# Shaping a nanobody against a plasmid stabilization protein

The target is a plasmid stabilization system protein from Yersiniaceae: MSRYKIAREAQDDLFDIQRYSQAHWGKAQSDKYLSELSDLFSLLATHPDMGRPVSFHKDLFRFPHQHHVAYFLTTPAGLIFIAIMHKSRSPADTLSMRLHEPEASYQVMLQD

The starting binder is a nanobody (VHH) of 120 residues: QVQLQESGGGLVQAGGSLRLSCAASGSGFRIIHMGWYRQAPGKQRELVAAITSTGIIYYANSVKGRFTISRDNAANTVYLQMNSLKPEDTAVYYCNVYIETSEGLRLDYWGQGTQVTVSS

The predicted pose of the binder on its target:
Amino acid sequence: MSRYKIAREAQDDLFDIQRYSQAHWGKAQSDKYLSELSDLFSLLATHPDMGRPVSFHKDLFRFPHQHHVAYFLTTPAGLIFIAIMHKSRSPADTLSMRLHEPEASYQVMLQD
Amino acid sequence: QVQLQESGGGLVQAGGSLRLSCAASGSGFRIIHMGWYRQAPGKQRELVAAITSTGIIYYANSVKGRFTISRDNAANTVYLQMNSLKPEDTAVYYCNVYIETSEGLRLDYWGQGTQVTVSS
């Protein structure tokens, strides 16, 4: 039974990371880095208290790994990773969009 | 099936050192991560340190700079070197191992626990 899920937007983040890292570091290093992120998600799902709180949402946490920061929600069913962002980026606009106002952001996602 | 053997606990004076080890025996599984939890009387069990098969390491803030986690991949063994021990480190320490079977099933294994007592 899965202890975590990766939201669609975070899956897109991982795909972008894969493409960027493969182009700049080569396939072997890209594969290694993506494997590290995958193992990190499993570790965080087992030990959610590793995450540091993100102040504008009570269930939102972050954990850095090398060049990126993983953002995740805790839920009774496990973790939901909502963003994996380069650590140089300001996260506020992206997190605000992905946590989405139920009405506005939810309507946008329902159009998928 | 995975069996865990923990060792290395005991009584030590403040400022002293102990090294915990936990060996996972078995085959046909990939270890995803290993680590150490601790639980003092009347307190919740807390994560102390963890290490993934790809080398990601985490430490609780209360132990950073004093404890070092490491692993021997060939022996499926995790170590916790505990230096500069404080009375606050007194607890039962539990090894945790998280694995994936060849069928994709993910399972936690926990050791029986080993007592660490730090006297002032």

Residues are numbered sequentially along each chain, not by an antibody scheme. All structures and outcomes here are computational: they are predicted rather than measured.

The site centers on a target helix that carries acidic Glu36 and Asp39, hydrophobic Leu40 and Leu43, and polar Ser42 and Thr46. The target's His47, Met50, Phe63 and His65 extend the surface. The nanobody meets the helix with its three binding loops, CDR1 to CDR3, while its framework residues Tyr37 and Leu47 cover target His47. Each variant is built on the running best, initially the starting design, and replaces it only by ranking better.

## Around the target helix

N96D, at the base of CDR3, leaves the ranking about the same. Asparagine and aspartate are close in shape, and both only graze target His47, so the added charge appears to find no useful partner.

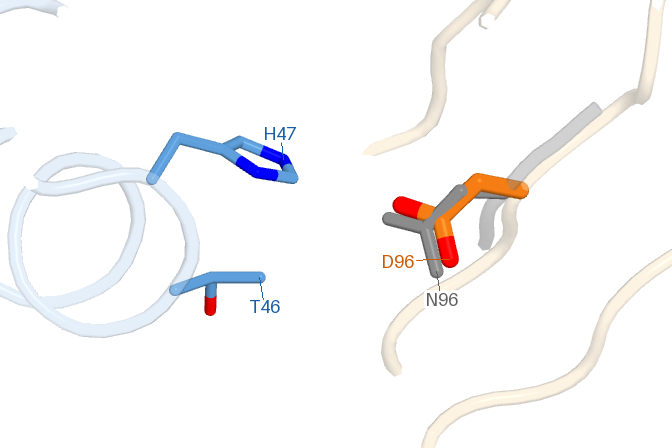
N96D beside target Thr46 and His47, with the old side chain in gray, the new one in orange and target residues in blue. In every panel, a dashed line is a polar contact in that particular model; some don't hold up in repeat predictions, and the text doesn't count them.

R30V in CDR1 together with T52A in CDR2 ranks worse. In the starting design, binder Arg30 forms a salt bridge with target Asp39, and binder Thr52 rests against target Asp39 and Leu43. The variant has no reliable modelled pose. Losing the charge, the packing or both could be responsible.

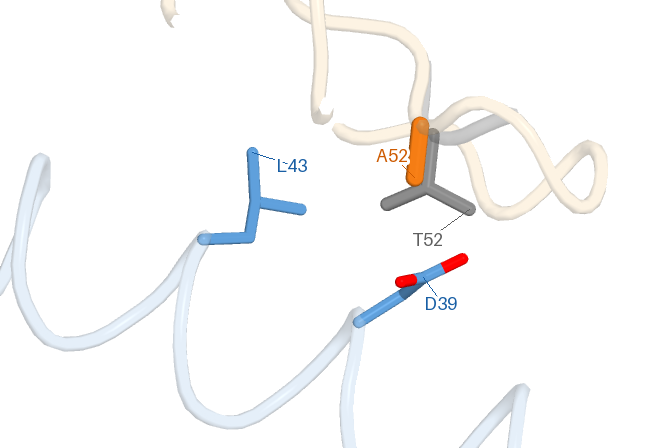
T52A next to target Asp39 and Leu43.

T52R alone ranks far worse, and again the complex cannot be placed with confidence. Arginine might seem a natural partner for target Asp39, but the threonine it replaces sits close against that residue and Leu43. There is probably too little room for so long a side chain.

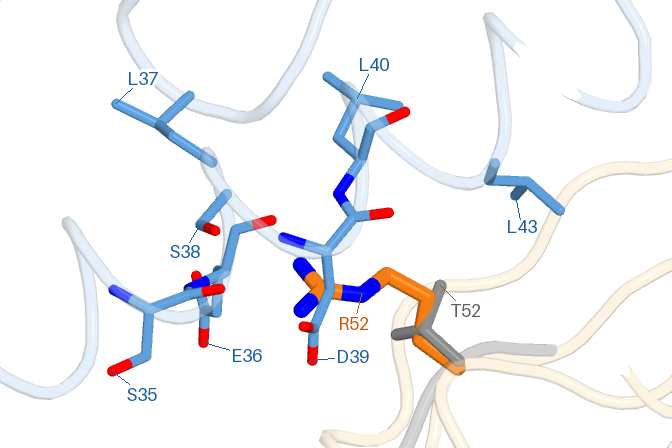
T52R laid onto the earlier design's pose, with target Ser35 through Leu40 and Leu43.

Pairing I32V in CDR1 with I56K in CDR2 is strongly disfavored by the calculation. Binder Ile32 only brushes the helix, whereas Ile56 lies against target Glu36, Leu40 and His65. Putting a charge into that partly hydrophobic patch is the likelier problem, though the substitutions are not separated and no dependable pose emerges.

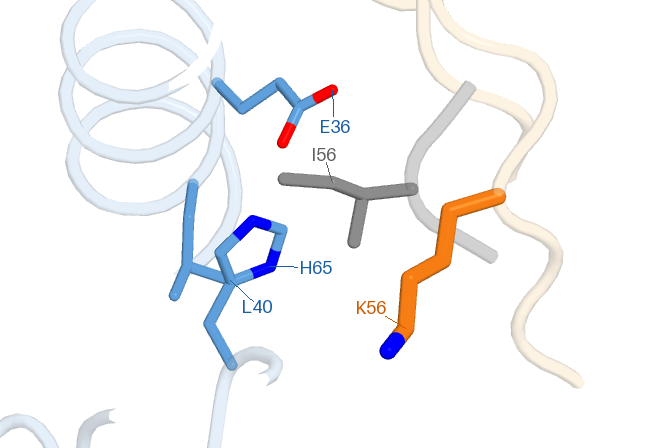
I56K among target Glu36, Leu40 and His65.

With S53H in CDR2, predicted affinity is essentially unchanged. The serine's hydrogen bond to target Asp39 gives way to a faint histidine contact, and the salt bridge between binder Asp108 and target Arg3 disappears too. The contacts do not explain why these losses cost so little.

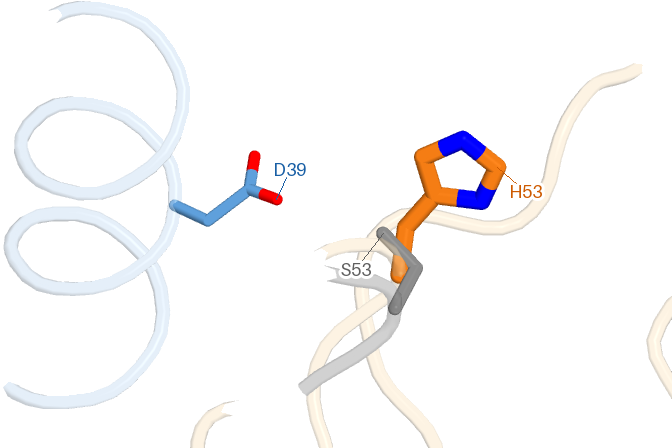
S53H beside target Asp39.

## CDR3 and the tip of CDR2

Y98N and D108E, both in CDR3, together rank about level with the starting design. Binder Tyr98 had leaned on target Arg3 while Asp108 paired with its charge; both replacements merely skim target Thr46. This suggests that the hold on Arg3 is dispensable.

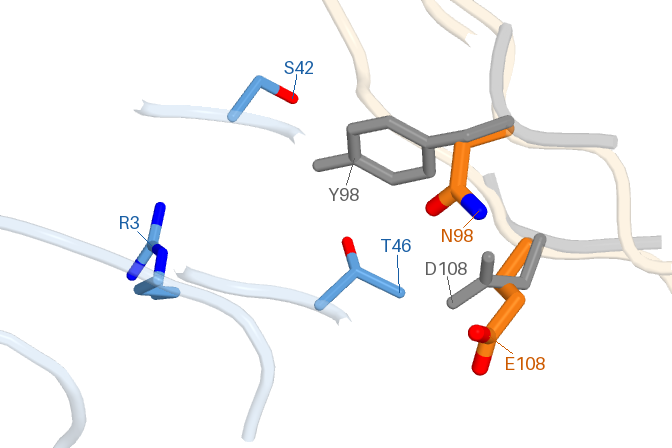
Y98N and D108E with target Arg3, Ser42 and Thr46.

T54S in CDR2 combined with Y98N ranks better and becomes the running best. Binder Thr54 had touched target Ser35 and Glu36 and hydrogen-bonded to Asp39. Serine, smaller by a methyl group, gives up Ser35 but adds a backbone hydrogen bond to Asp39, perhaps because the loop can settle closer.

In CDR3, Asn98 makes only light contacts and the links to target Arg3 are lost. Binder Asp108 now hydrogen-bonds to target Thr46, binder Leu107 meets target Asp112, and binder His33 bonds to the backbone of target Ser42. Either substitution, or both, could drive the gain.

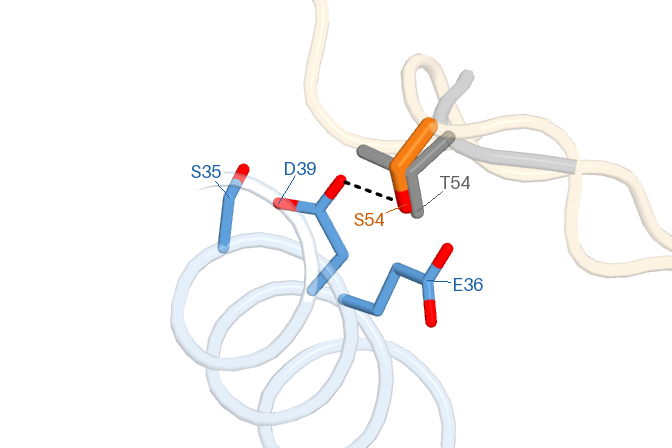
T54S near target Ser35, Glu36 and Asp39.

D108T in CDR3 lowers predicted affinity. The aspartate had hydrogen-bonded to target Ser2 and Thr46, while threonine finds no lasting contact. Packing also disappears between binder Tyr58 and target Phe63, and between binder Leu107 and target Asp112. In this pose, the aspartate seems to help anchor the binder.

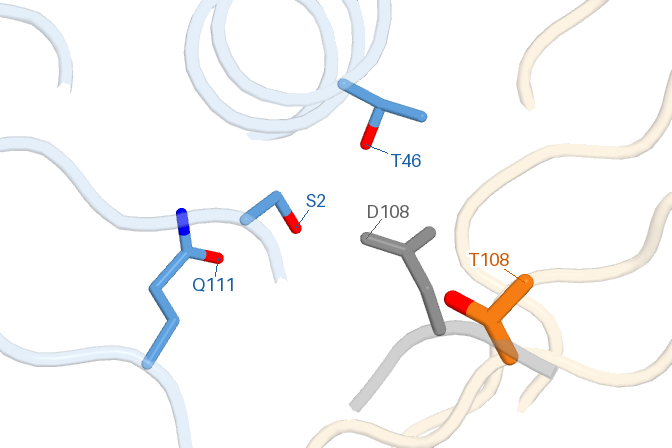
D108T with target Ser2, Thr46 and Gln111.

A variant carrying A50D in CDR2 plus L105W and R106D in CDR3 ranks far worse, with no trustworthy pose. Binder Ala50 had sat against target Leu43, an unwelcoming neighbor for a carboxylate. Binder Arg106 had hydrogen-bonded to target Tyr4, Ser38 and Ser42, a network that short aspartate is unlikely to reproduce. Binder Leu105 had hardly reached target Leu110, but the bulk of tryptophan could also contribute.

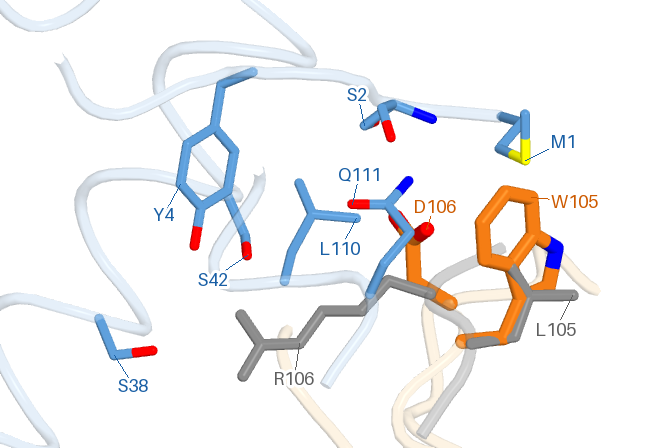
R106D and L105W with target residues including Tyr4, Ser38, Ser42, Leu110 and Gln111.

Y58F in CDR2 with L105P in CDR3 makes no clear difference and is not kept. Phenylalanine covers target Met50 and Phe63 as tyrosine does, suggesting that the hydroxyl is unnecessary. Binder Pro105 picks up target Met1, while binder Leu107 lets go of target Asp112.

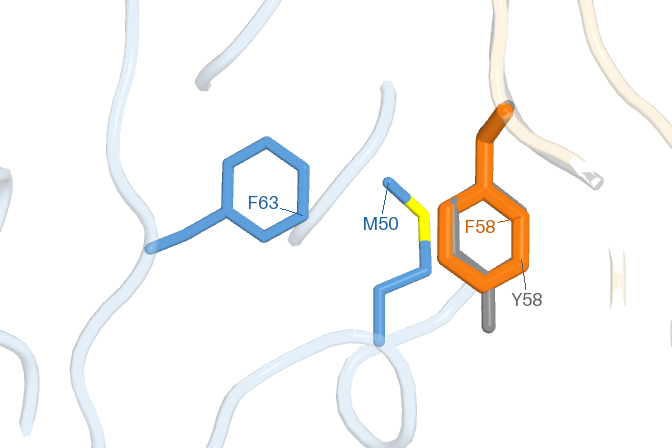
Y58F against target Met50 and Phe63.

I32N in CDR1 with the reversal N98Y in CDR3 is disfavored by the calculation. Binder Asn32 trades packing on target Asp39 for a hydrogen bond, and the restored tyrosine only grazes target Thr46. Meanwhile, binder His33 loses its bond to the target Ser42 backbone, and binder Ala50 and Tyr58 come away from target Leu43 and Phe63, respectively. The new bond apparently fails to offset a looser fit.

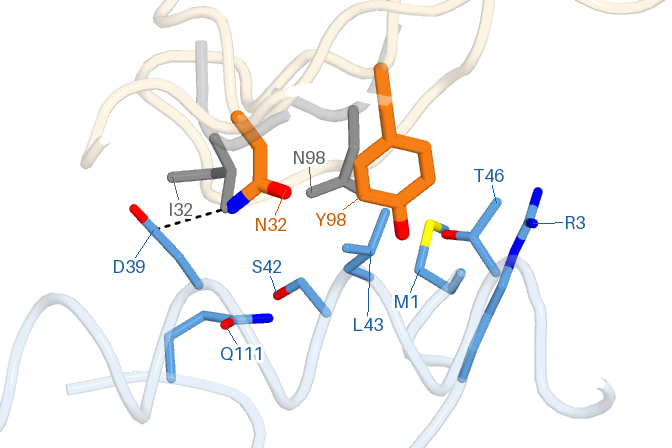
N98Y and I32N with target residues including Arg3, Asp39, Ser42, Leu43 and Thr46.

## The target face from Asp39 to His47

T52S in CDR2 ranks better and is carried forward. Where threonine simply rested against target Asp39 and Leu43, serine hydrogen-bonds to Asp39 and keeps the Leu43 contact. The pose shifts: binder Ser54 closes onto target Asp39 as binder Ile32 leaves it, and binder His33 exchanges its earlier hydrogen bonds for ones to the target's Ser42 side chain and Leu43 backbone.

Removing the methyl group plausibly frees the hydroxyl to face the carboxylate. That reading also fits the earlier variants here, since alanine lacks a hydroxyl and arginine is much larger.

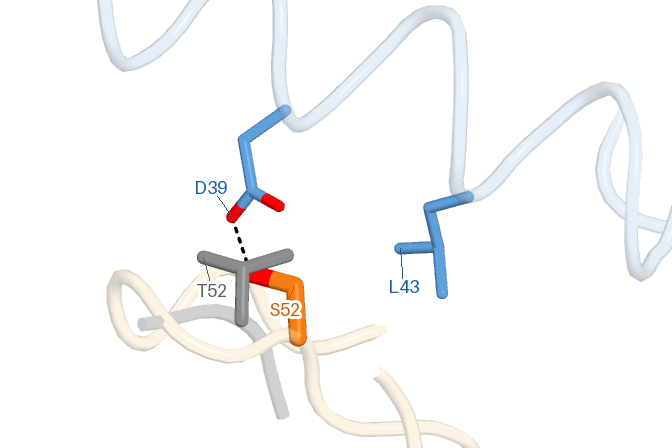
T52S beside target Asp39 and Leu43.

With H33N in CDR1 and S53K in CDR2, predicted affinity is higher, and both join the running best. Binder His33 had bonded to target Ser42 and Leu43; asparagine stays against Leu43 but directs its hydrogen bonds to target Thr46 and His47. Binder Lys53 turns a hydrogen bond with target Asp39 into a salt bridge, and framework Leu47 gains contact with target Asp49. An amide suits those polar partners and a positive charge suits the acid, but their contributions cannot be separated.

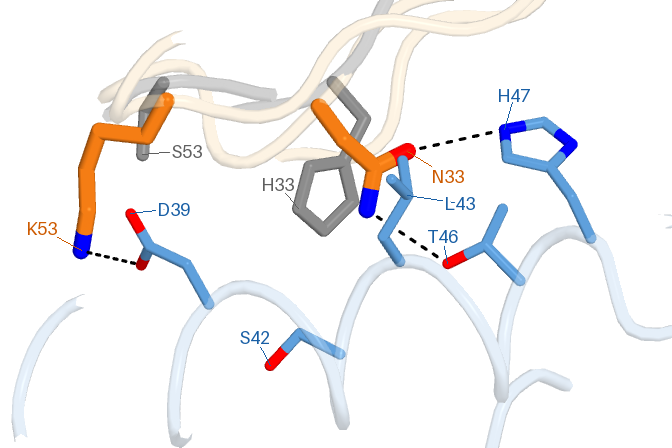
H33N and S53K with target Asp39, Ser42, Leu43, Thr46 and His47.

## The loop edges and target Met50

E103R in CDR3 ranks about the same and is set aside. Neither glutamate nor arginine holds a steady contact with the target, which probably explains why even a charge reversal has so little effect.

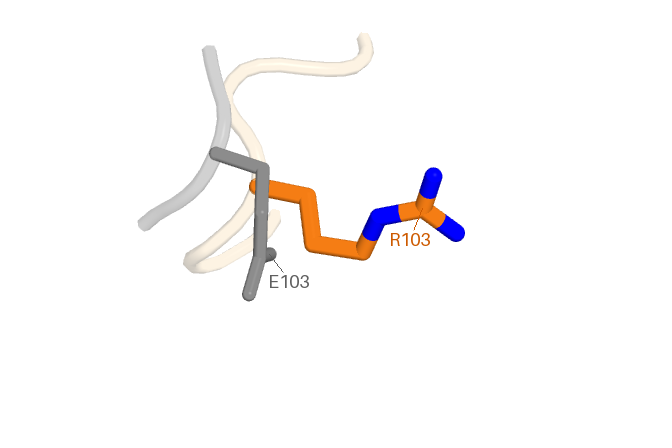
E103R, with no target residue close enough to be drawn.

Y58Q in CDR2 and N98Q in CDR3 together give a far lower predicted affinity, and no reliable pose. Binder Tyr58 had covered target Met50, while Asn98 scarcely reached target Thr46. Since phenylalanine was tolerated at position 58, losing the aromatic ring is the likelier cause, although the longer amide at 98 may share the blame.

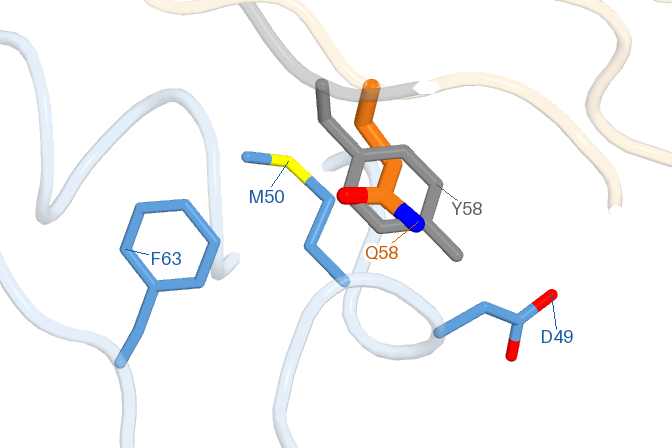
Y58Q near target Asp49, Met50 and Phe63.

R30S in CDR1 with K53R in CDR2 is neither favored nor disfavored, so the running best stands. By now binder Arg30 has no persistent target contact, and serine makes none either. Binder Arg53 keeps the salt bridge to target Asp39 and adds some packing, suggesting that either positive side chain serves.

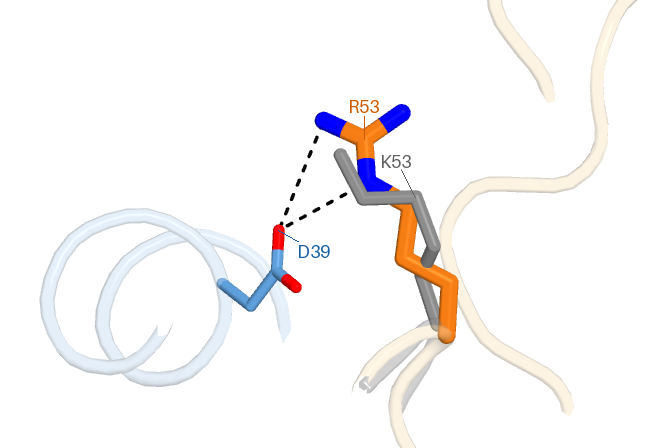
K53R beside target Asp39.

R30S and M34S in CDR1, combined with D108T in CDR3, rank better and give a new running best. Binder position 30 stays out of contact, and position 34 only brushes target His47 before and after. Binder Thr108 retains just a light touch on target Thr46. Elsewhere, binder Lys53 gains a backbone hydrogen bond to target Asp39, while framework Leu47 loses its packing on target His47.

These contacts do not clearly explain the gain, and no single substitution can claim it. D108T was disfavored earlier, when the aspartate hydrogen-bonded to target Ser2 and Thr46. Those bonds had already faded to slight contacts before this variant, so there was probably less to lose.

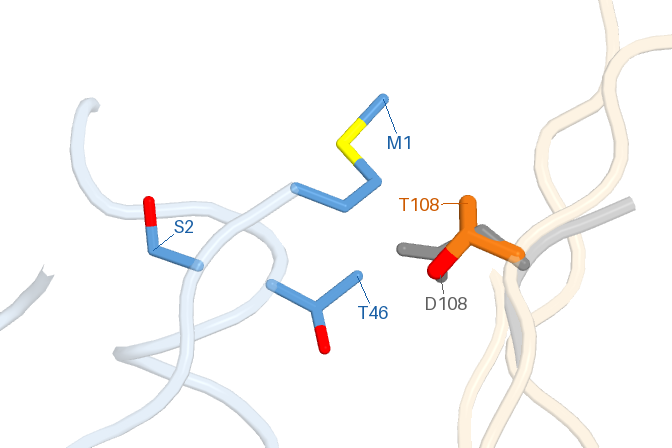
D108T with target Met1, Ser2 and Thr46.

## The whole interface

That variant is the overall best and ranks far better than the start, with a confidently predicted interface. It carries R30S, H33N, M34S, T52S, S53K, T54S, Y98N and D108T.

Its sequence is: QVQLQESGGGLVQAGGSLRLSCAASGSGFSIINSGWYRQAPGKQRELVAAISKSGIIYYANSVKGRFTISRDNAANTVYLQMNSLKPEDTAVYYCNVNIETSEGLRLTYWGQGTQVTVSS

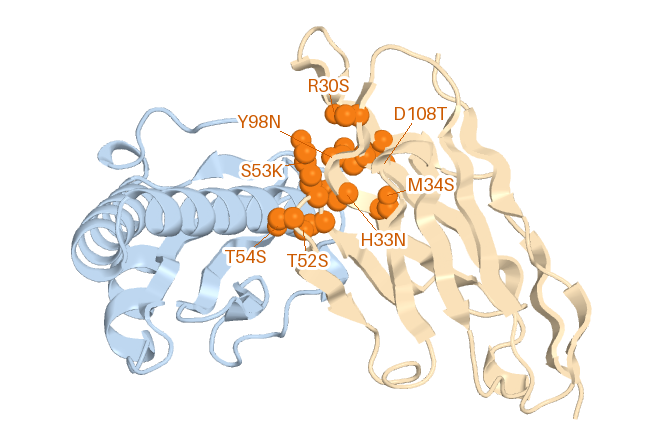
The whole final complex, with the target in pale blue, the binder in pale orange and side chains that differ from the start as orange spheres.

The predictions favor a binder that surrounds target Asp39 with hydrogen-bond donors from CDR2. Small hydroxyl side chains suit binder positions 52 and 54, supported by backbone bonds from 53 and 54. Position 53 is more permissive, with lysine and arginine faring similarly.

Beside that polar center, the favored designs keep hydrophobic Ile56 against target Leu40, Leu43 and His65, an aromatic ring at binder position 58 over target Met50, and framework Leu47 against target Asp49 and Met50. Binder Asn33 offers a compact amide to target Thr46 and His47, and the binder's Tyr37, small Ala50 and Asn96 also gather around that histidine. Binder Arg106 supplies a long donor to target Ser42, while the preference at position 108 seems to depend on the rest of the design.

The calculations argue against a bulky residue like arginine at binder position 52. With less certainty, because the substitutions came in combinations, they also argue against putting a charge at 50 or 56, removing the ring at 58 and reversing the charge at 106.